# Mutating a nanobody against an Amycolatopsis cytochrome P450

Target, cytochrome P450 from Amycolatopsis: MKITEALTTLPMPPNHHTGPIGWLRDHVARFSDGEAHRRRRALITTLLDGIDPASLRAEAPVAALADAMGIPADPADIAEVARVYHPHLSPDPAAEQALTRLVNACGGTWDEPTAARICVLVQAHAGLAGPVRVTRRQAPDGRIVELNLIEAGLRFGAGPHECPGQAHVAALEGTR

Starting nanobody, numbered sequentially: EVQLVESGGGLVQAGGSLRLSCVASGITLENNVMAWYRQPPGNERDWVATIYGELTTYADSVKGRFTVSRDNAKNTLYLQMNSLEPEDTATYYCWDPFREIWGQGTLVTVSS

The two are predicted to dock like this:
Amino acid sequence: MKITEALTTLPMPPNHHTGPIGWLRDHVARFSDGEAHRRRRALITTLLDGIDPASLRAEAPVAALADAMGIPADPADIAEVARVYHPHLSPDPAAEQALTRLVNACGGTWDEPTAARICVLVQAHAGLAGPVRVTRRQAPDGRIVELNLIEAGLRFGAGPHECPGQAHVAALEGTR
Amino acid sequence: EVQLVESGGGLVQAGGSLRLSCVASGITLENNVMAWYRQPPGNERDWVATIYGELTTYADSVKGRFTVSRDNAKNTLYLQMNSLEPEDTATYYCWDPFREIWGQGTLVTVSS
Repeated sequence: MKITEALTTLPMPPNHHTGPIGWLRDHVARFSDGEAHRRRRALITTLLDGIDPASLRAEAPVAALADAMGIPADPADIAEVARVYHPHLSPDPAAEQALTRLVNACGGTWDEPTAARICVLVQAHAGLAGPVRVTRRQAPDGRIVELNLIEAGLRFGAGPHECPGQAHVAALEGTR
Repeated sequence: EVQLVESGGGLVQAGGSLRLSCVASGITLENNVMAWYRQPPGNERDWVATIYGELTTYADSVKGRFTVSRDNAKNTLYLQMNSLEPEDTATYYCWDPFREIWGQGTLVTVSS
């Protein structure tokens, strides 16, 4: 199977964690498939369309992004969530509490729009480390496969999960 | 099967107090995120409070007046409401966001 075919057809890895981090994983476009993914991606696209990529060239770009979104989020909480964001990682109590504080900073509602706002912040934090090198999918036999985006020349991915904020990512890379 | 049953609502005068309960079955509240919401007549449901472990958080409109708590032995969630105002009139729901399960609600009416 070619990498572009895998990126288009294979489902995201399953989330088995319960708790706040598990809730986030289950409600963001990043780890969704099908209609849920389309709906959640539309939320992300709307948020990003309202954010000038140039604003991310600030000294503290994640804080600038949170301010632009009207979210009084603590950058340390965003970092704690980012550390355990992906389904193969094991959340700890500190990350669970950090996510709960972020939901409350967004107004306390545990819904898809709140998950989308947090997703934008968490993924922007991750983007400070550089371009996404690998992504993961579930193969038909249930095995989790890593797909190397850098080796494939697909720095923004391809298919339904292609990066919706390429200008924003480019701006974040300029701050490095 | 997960069920959430609210109780303790009623008619109270402004400035009064009321304690709501939500008895859960089919889940253990101790390690779960639980929330209180309220729906004023003719309006959408609004978030009131969240509890997760020892962390409690509140909507600005109720801070200092409402307290969420949990009794793990009874698997029951509480909302202590003090200094009630007519604007607190609503049907109050407990909510399990992960299973998307609502209780039936309990009506609180605050008269002026």

All structures and effects on binding are a model's predictions, not measurements.

## Trial 1: p.Pro97Phe and p.Phe98Leu

Against the starting design, p.Pro97Phe with p.Phe98Leu was computed to be strongly positive for binding and became the incumbent. In CDR3, Pro97 had touched only target Trp110, while Phe98 covered target Gly19, Pro20, Trp23 and Trp110. Phe97 took over this largely nonpolar patch, leaving Leu98 grazing target Thr18.

Binder Trp95 also gained contact with target Trp110, and binder Tyr37 and Thr50 formed hydrogen bonds to the target's Gly108 backbone and Asn104, respectively. Neither mutation could be credited alone.

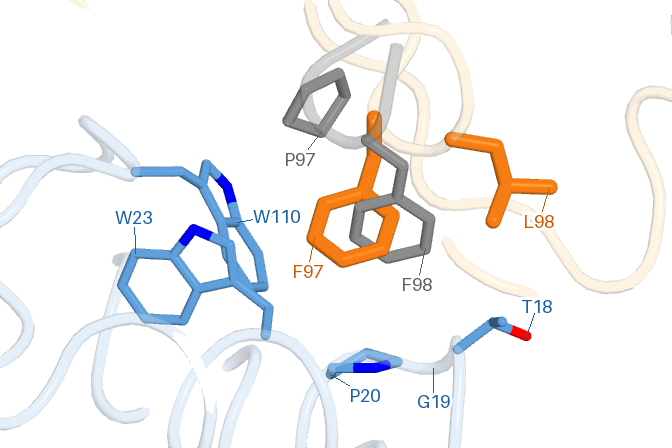
Mutations p.Pro97Phe and p.Phe98Leu near target Pro20, Trp23 and Trp110, with the old binder overlaid on the new pose (old side chains gray, new orange, target blue). Dashes in these pictures mark polar contacts in a single prediction; the text follows the consensus of the predictions, so the two can differ.

## Trial 2: p.Leu55Ala and p.Leu98Tyr

The predicted verdict on p.Leu55Ala with p.Leu98Tyr was strongly detrimental. The variant could not be placed reliably. In CDR2, Leu55 had rested against target Gln97, Thr100 and Arg101, which alanine may have been too short to reach, although Tyr98 could also have contributed.

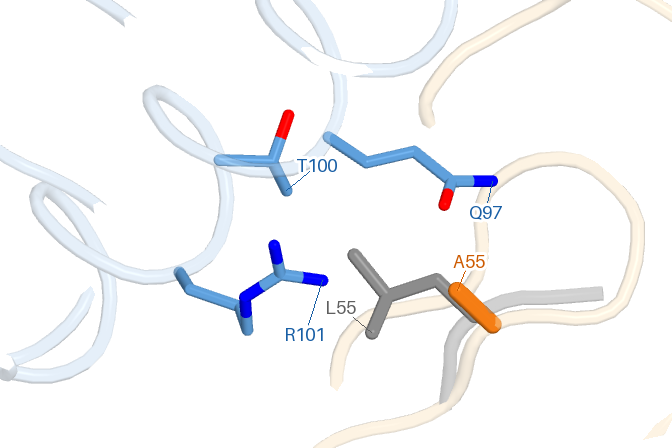
Mutation p.Leu55Ala overlaid on the earlier pose, beside target Gln97, Thr100 and Arg101.

## Trial 3: p.Glu100Tyr

Variant p.Glu100Tyr gave a large loss in predicted affinity. Glu100, in CDR3, had made no consistent target contact, so lost contacts did not explain why no dependable pose emerged.

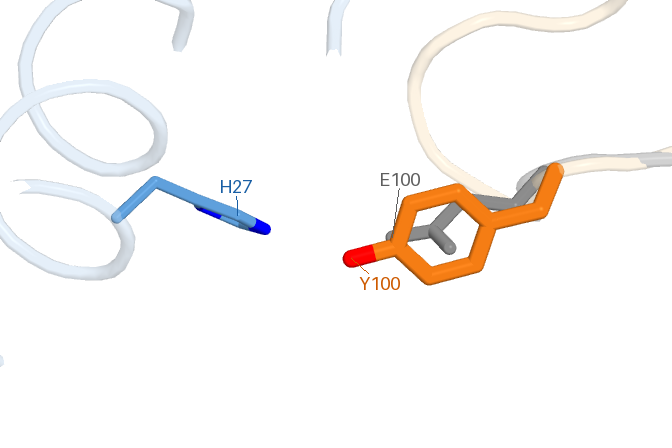
Mutation p.Glu100Tyr overlaid on the earlier pose, near target His27.

## Trial 4: p.Leu55Ser

Compared with the incumbent, p.Leu55Ser was computed to be strongly negative for binding. The pose became uncertain. Small, polar serine presumably could not replace leucine against the carbon-rich parts of target Gln97, Thr100 and Arg101.

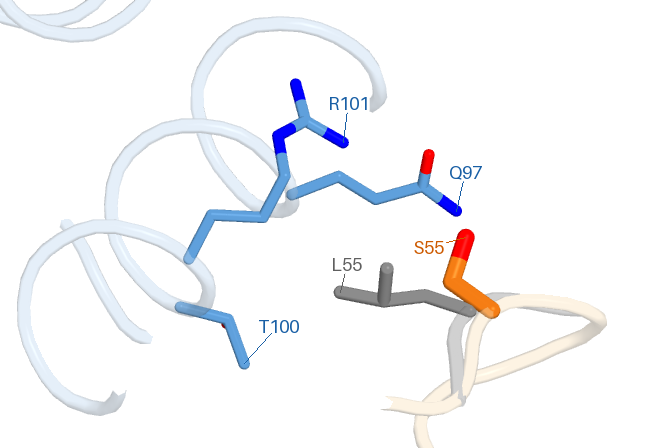
Mutation p.Leu55Ser overlaid on the earlier pose, beside target Gln97, Thr100 and Arg101.

## Trial 5: p.Phe97Gly

The model judged p.Phe97Gly strongly detrimental. It removed the ring covering target Gly19, Pro20, Trp23 and Trp110, and no reliable pose remained. This sequence apparently could not compensate for the lost packing or added loop flexibility.

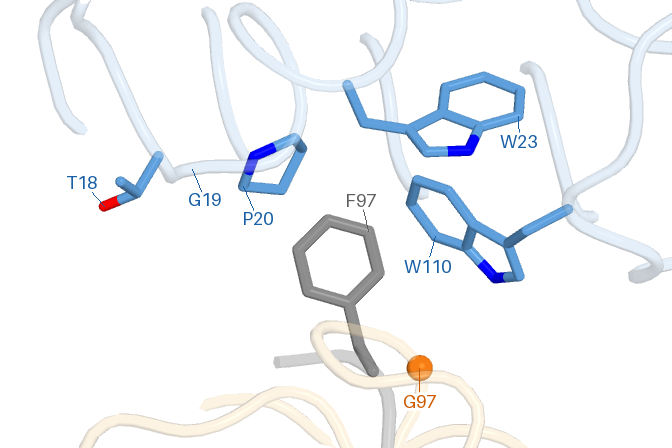
Mutation p.Phe97Gly overlaid on the earlier pose, near target Pro20, Trp23 and Trp110.

## Trial 6: p.Leu55Ile

Variant p.Leu55Ile lost heavily in predicted affinity. Its placement was uncertain, although isoleucine matches leucine in size and is similarly hydrophobic. Because it branches nearer the backbone, the result suggested that shape mattered against target Gln97, Thr100 and Arg101.

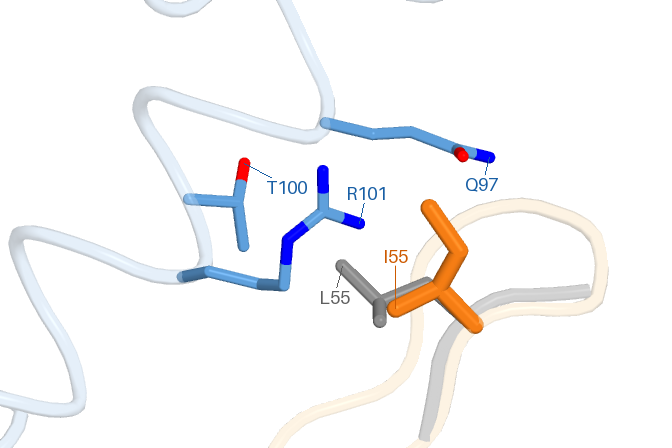
Mutation p.Leu55Ile overlaid on the earlier pose, beside target Gln97, Thr100 and Arg101.

## Trial 7: p.Leu55Asp and p.Phe97Pro

Together, p.Leu55Asp and p.Phe97Pro were computed to be strongly negative for binding. Asp55 traded leucine's packing for a salt bridge with target Arg101. Pro97 kept only target Trp110, while binder Leu98 gained target Gly19, Trp23 and Trp110. These new contacts apparently fell short of those lost, though the two mutations' effects were not separable.

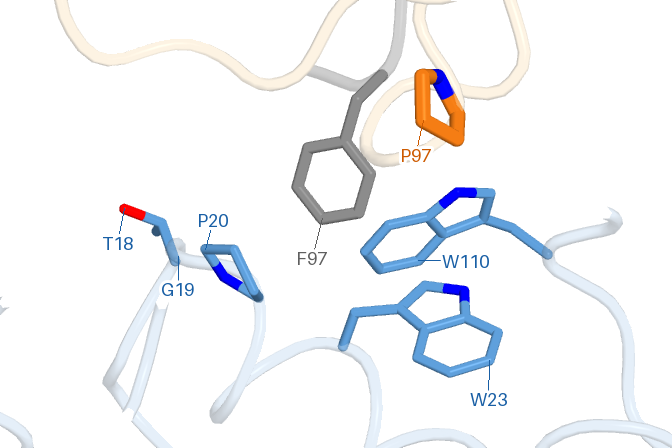
Mutation p.Phe97Pro near target Pro20, Trp23 and Trp110.

## Trial 8: p.Val33Ile

The predicted verdict on p.Val33Ile was strongly detrimental. In CDR1, Val33 had lightly touched target Pro20, Thr100 and Trp110, whereas Ile33 lay against Trp110 alone. The extra carbon may have disturbed a tight fit.

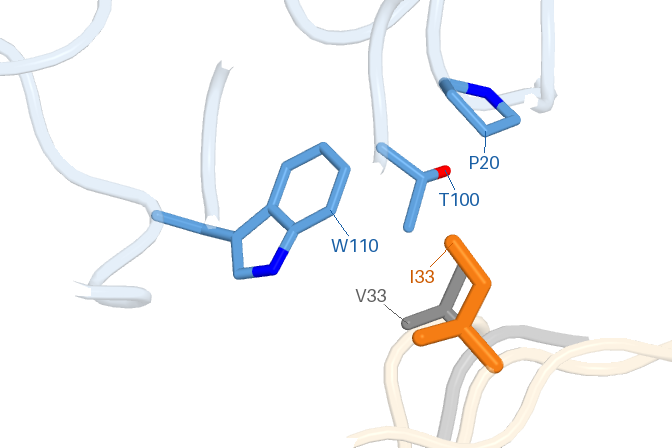
Mutation p.Val33Ile near target Pro20, Thr100 and Trp110.

## Trial 9: p.Leu98Asn

Variant p.Leu98Asn left predicted affinity roughly at parity, and the incumbent stayed. Leu98 had only grazed target Thr18, and Asn98 made no lasting contact, suggesting that this position no longer needed to be hydrophobic.

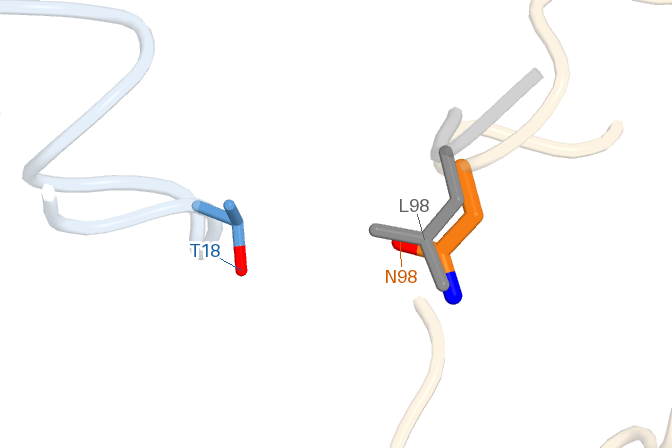
Mutation p.Leu98Asn near target Thr18.

## Trial 10: p.Leu98Lys

Mutation p.Leu98Lys was computed to be positive for binding and joined the incumbent. Lys98 lost the faint contact with target Thr18 and found no steady partner, so contacts did not explain the gain. Since neutral asparagine had changed little, charge or length may have helped.

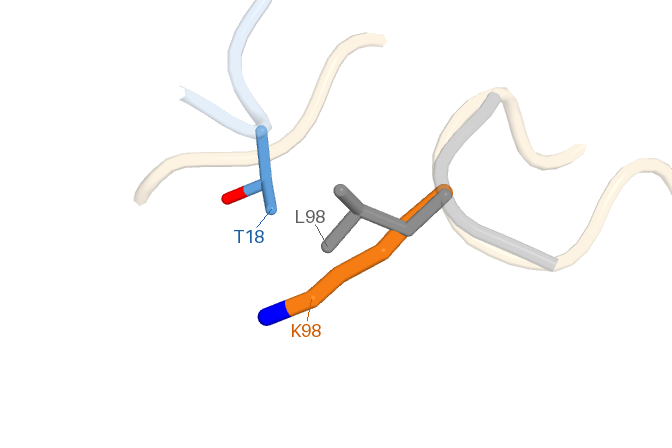
Mutation p.Leu98Lys near target Thr18.

## Trial 11: p.Thr57Arg

The model rated p.Thr57Arg strongly detrimental. In CDR2, Thr57 had both nestled against and hydrogen-bonded to target Asn104, whereas the variant had no trustworthy pose. Arginine was perhaps too long, or repelled by target Arg101.

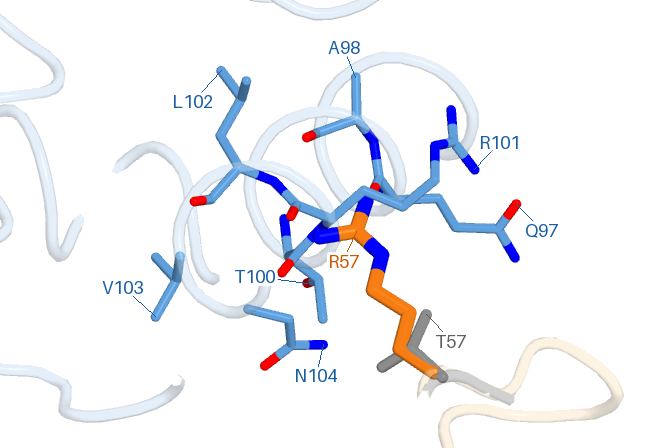
Mutation p.Thr57Arg overlaid on the earlier pose, beside target Thr100, Arg101 and Asn104.

## Trial 12: p.Phe97Gly

Variant p.Phe97Gly, now alongside Lys98, gained predicted affinity and became the incumbent. Gly97 gave up the ring's broad coverage and only brushed target Trp23. Binder Val33 settled against target Pro20, and framework Tyr37 moved its hydrogen bond from the backbone of target Gly108 to that of Trp110. Framework Trp47 bonded to the Gly108 backbone instead, while it and binder Thr50 lost their contacts with target Asn104.

Removing the ring apparently let the binder reseat. The same mutation had fared badly beside Leu98 in trial 5, so its effect depended on its neighbor, for reasons the contacts did not reveal.

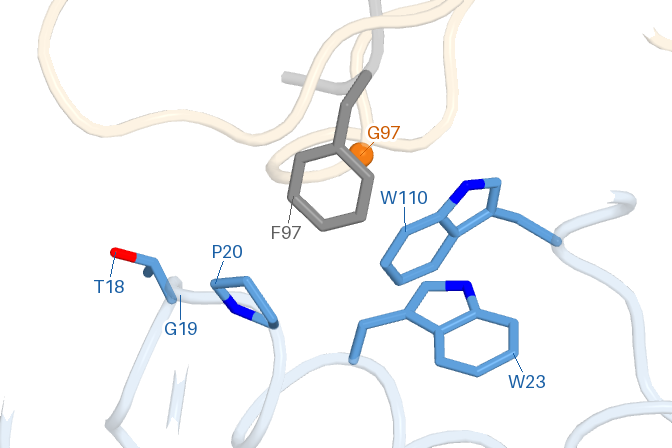
Mutation p.Phe97Gly near target Pro20, Trp23 and Trp110.

## Trial 13: p.Val33Ile and p.Thr50Leu

The pair p.Val33Ile and p.Thr50Leu was computed to be strongly negative for binding. Val33 had contacted target Pro20 and Trp110, and Thr50, in CDR2, had touched and hydrogen-bonded to Trp110. No reliable pose survived. Crowding or the loss of threonine's hydroxyl could have been responsible.

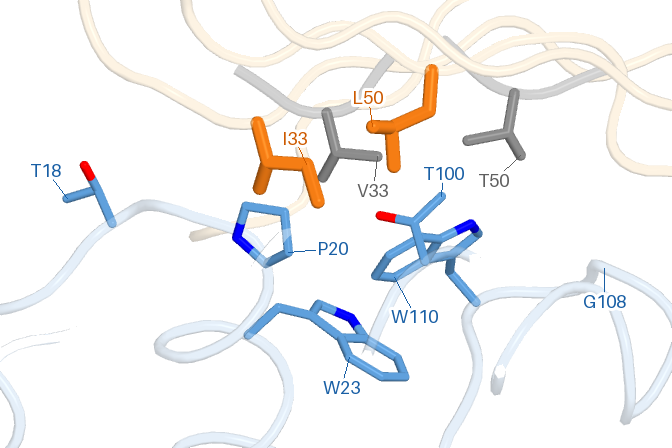
Mutations p.Val33Ile and p.Thr50Leu near target Pro20, Trp23 and Trp110.

## Trial 14: p.Tyr58Phe

The predicted effect of p.Tyr58Phe was inconsequential, and it was not kept. Either ring at this CDR2 position only skimmed target Asn104, so the hydroxyl appeared dispensable.

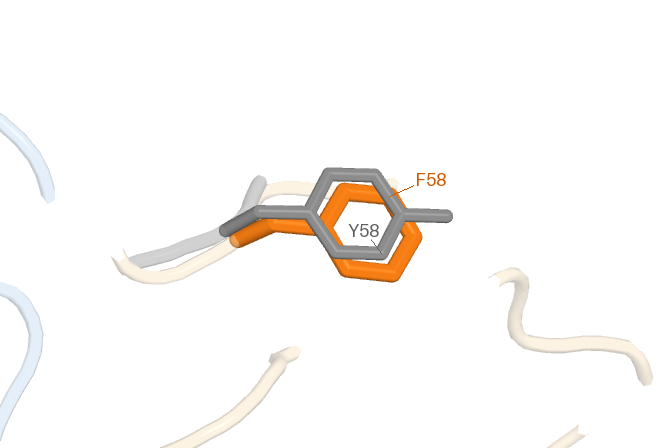
Mutation p.Tyr58Phe, with no target residue close enough to draw.

## Trial 15: p.Val33Leu and p.Thr50Val

Combining p.Val33Leu and p.Thr50Val gave a large loss in predicted affinity. Leu33 added target Trp23 to its contacts with Pro20 and Trp110, while Val50 still touched Trp110 but could not hydrogen-bond to it.

The pose shifted: binder Trp47, Tyr52 and Thr57 gained target Asn104, Gly19 and Thr100, respectively. However, binder Tyr37 lost its bond to the Trp110 backbone, and Trp47 left target Gly107 and Thr109. The new packing apparently did not offset the disrupted hold on this loop.

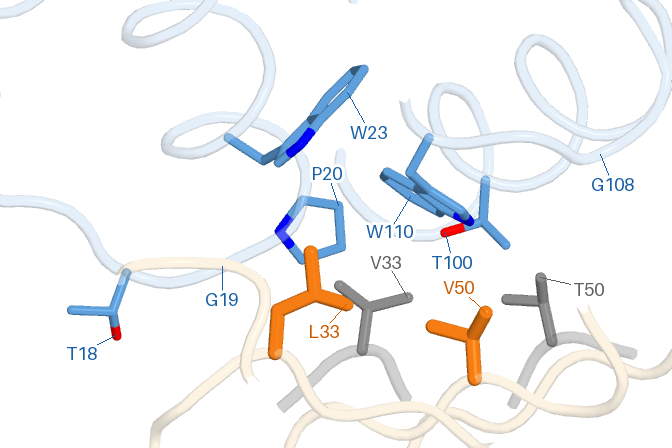
Mutations p.Val33Leu and p.Thr50Val near target Pro20, Trp23 and Trp110.

## Trial 16: p.Lys98Arg and p.Glu100Leu

Against the incumbent, p.Lys98Arg with p.Glu100Leu was computed to be strongly negative for binding. In the incumbent, Lys98 lay against target Thr18 and Glu100 hydrogen-bonded to target His27; the variant could not be positioned reliably. Leucine cannot make that bond, a plausible cause, though arginine's role remained unresolved.

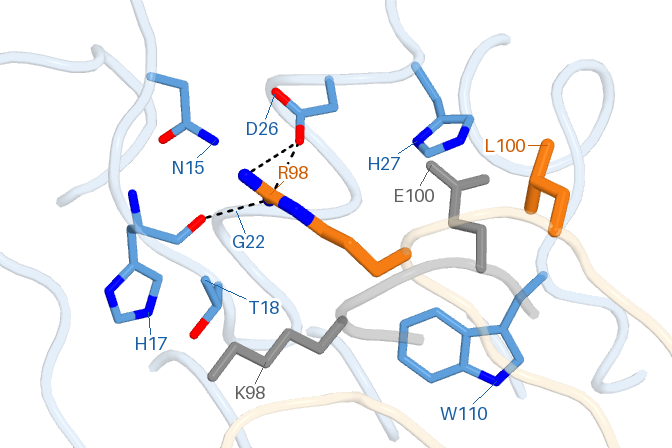
Mutations p.Lys98Arg and p.Glu100Leu near target Thr18, Asp26 and His27.

## Final design

The best design came from trial 12 and differed from the start by p.Pro97Gly and p.Phe98Lys. Its predicted binding was far better, and its interface was modelled with confidence.

Final sequence: EVQLVESGGGLVQAGGSLRLSCVASGITLENNVMAWYRQPPGNERDWVATIYGELTTYADSVKGRFTVSRDNAKNTLYLQMNSLEPEDTATYYCWDGKREIWGQGTLVTVSS

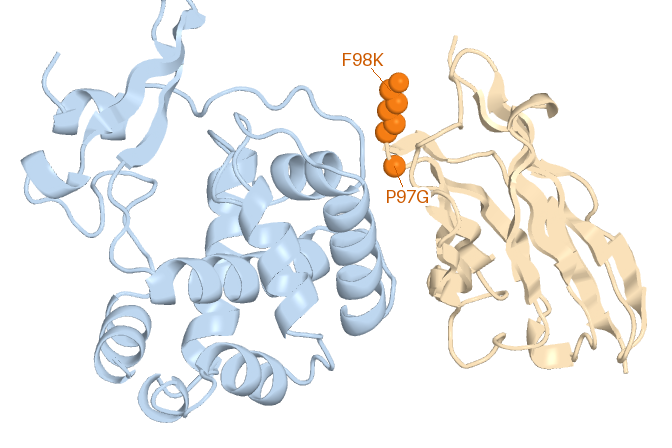
The final complex, with the target pale blue, the binder pale orange and side chains differing from the start as orange spheres.

## What the predictions favored

The interface centered on target Trp110, its loop, and nearby Pro20 and Trp23. The predictions favored compact binder residues here: hydrophobic Val33 and hydrogen-bonding Thr50. Around them, the binder's aromatic Trp95 covered target Trp23 and Trp110, while its Tyr37 and Trp47 bonded to the loop backbone.

Along the target helix from Glu96 to Asn104, the favored binder kept aromatic Tyr52, leucine specifically at 55 and small Thr57. In CDR3, the predictions favored Lys98 beside target Thr18, Gly97 with that lysine but not with leucine, and Glu100 to hydrogen-bond with target His27. Binder position 58 tolerated either tyrosine or phenylalanine.

The predictions argued against enlarging binder Val33, replacing Leu55, placing arginine at 57 or putting tyrosine at 100. Nonpolar replacements for binder Thr50, and leucine at 100, also fared badly, though only in paired mutations.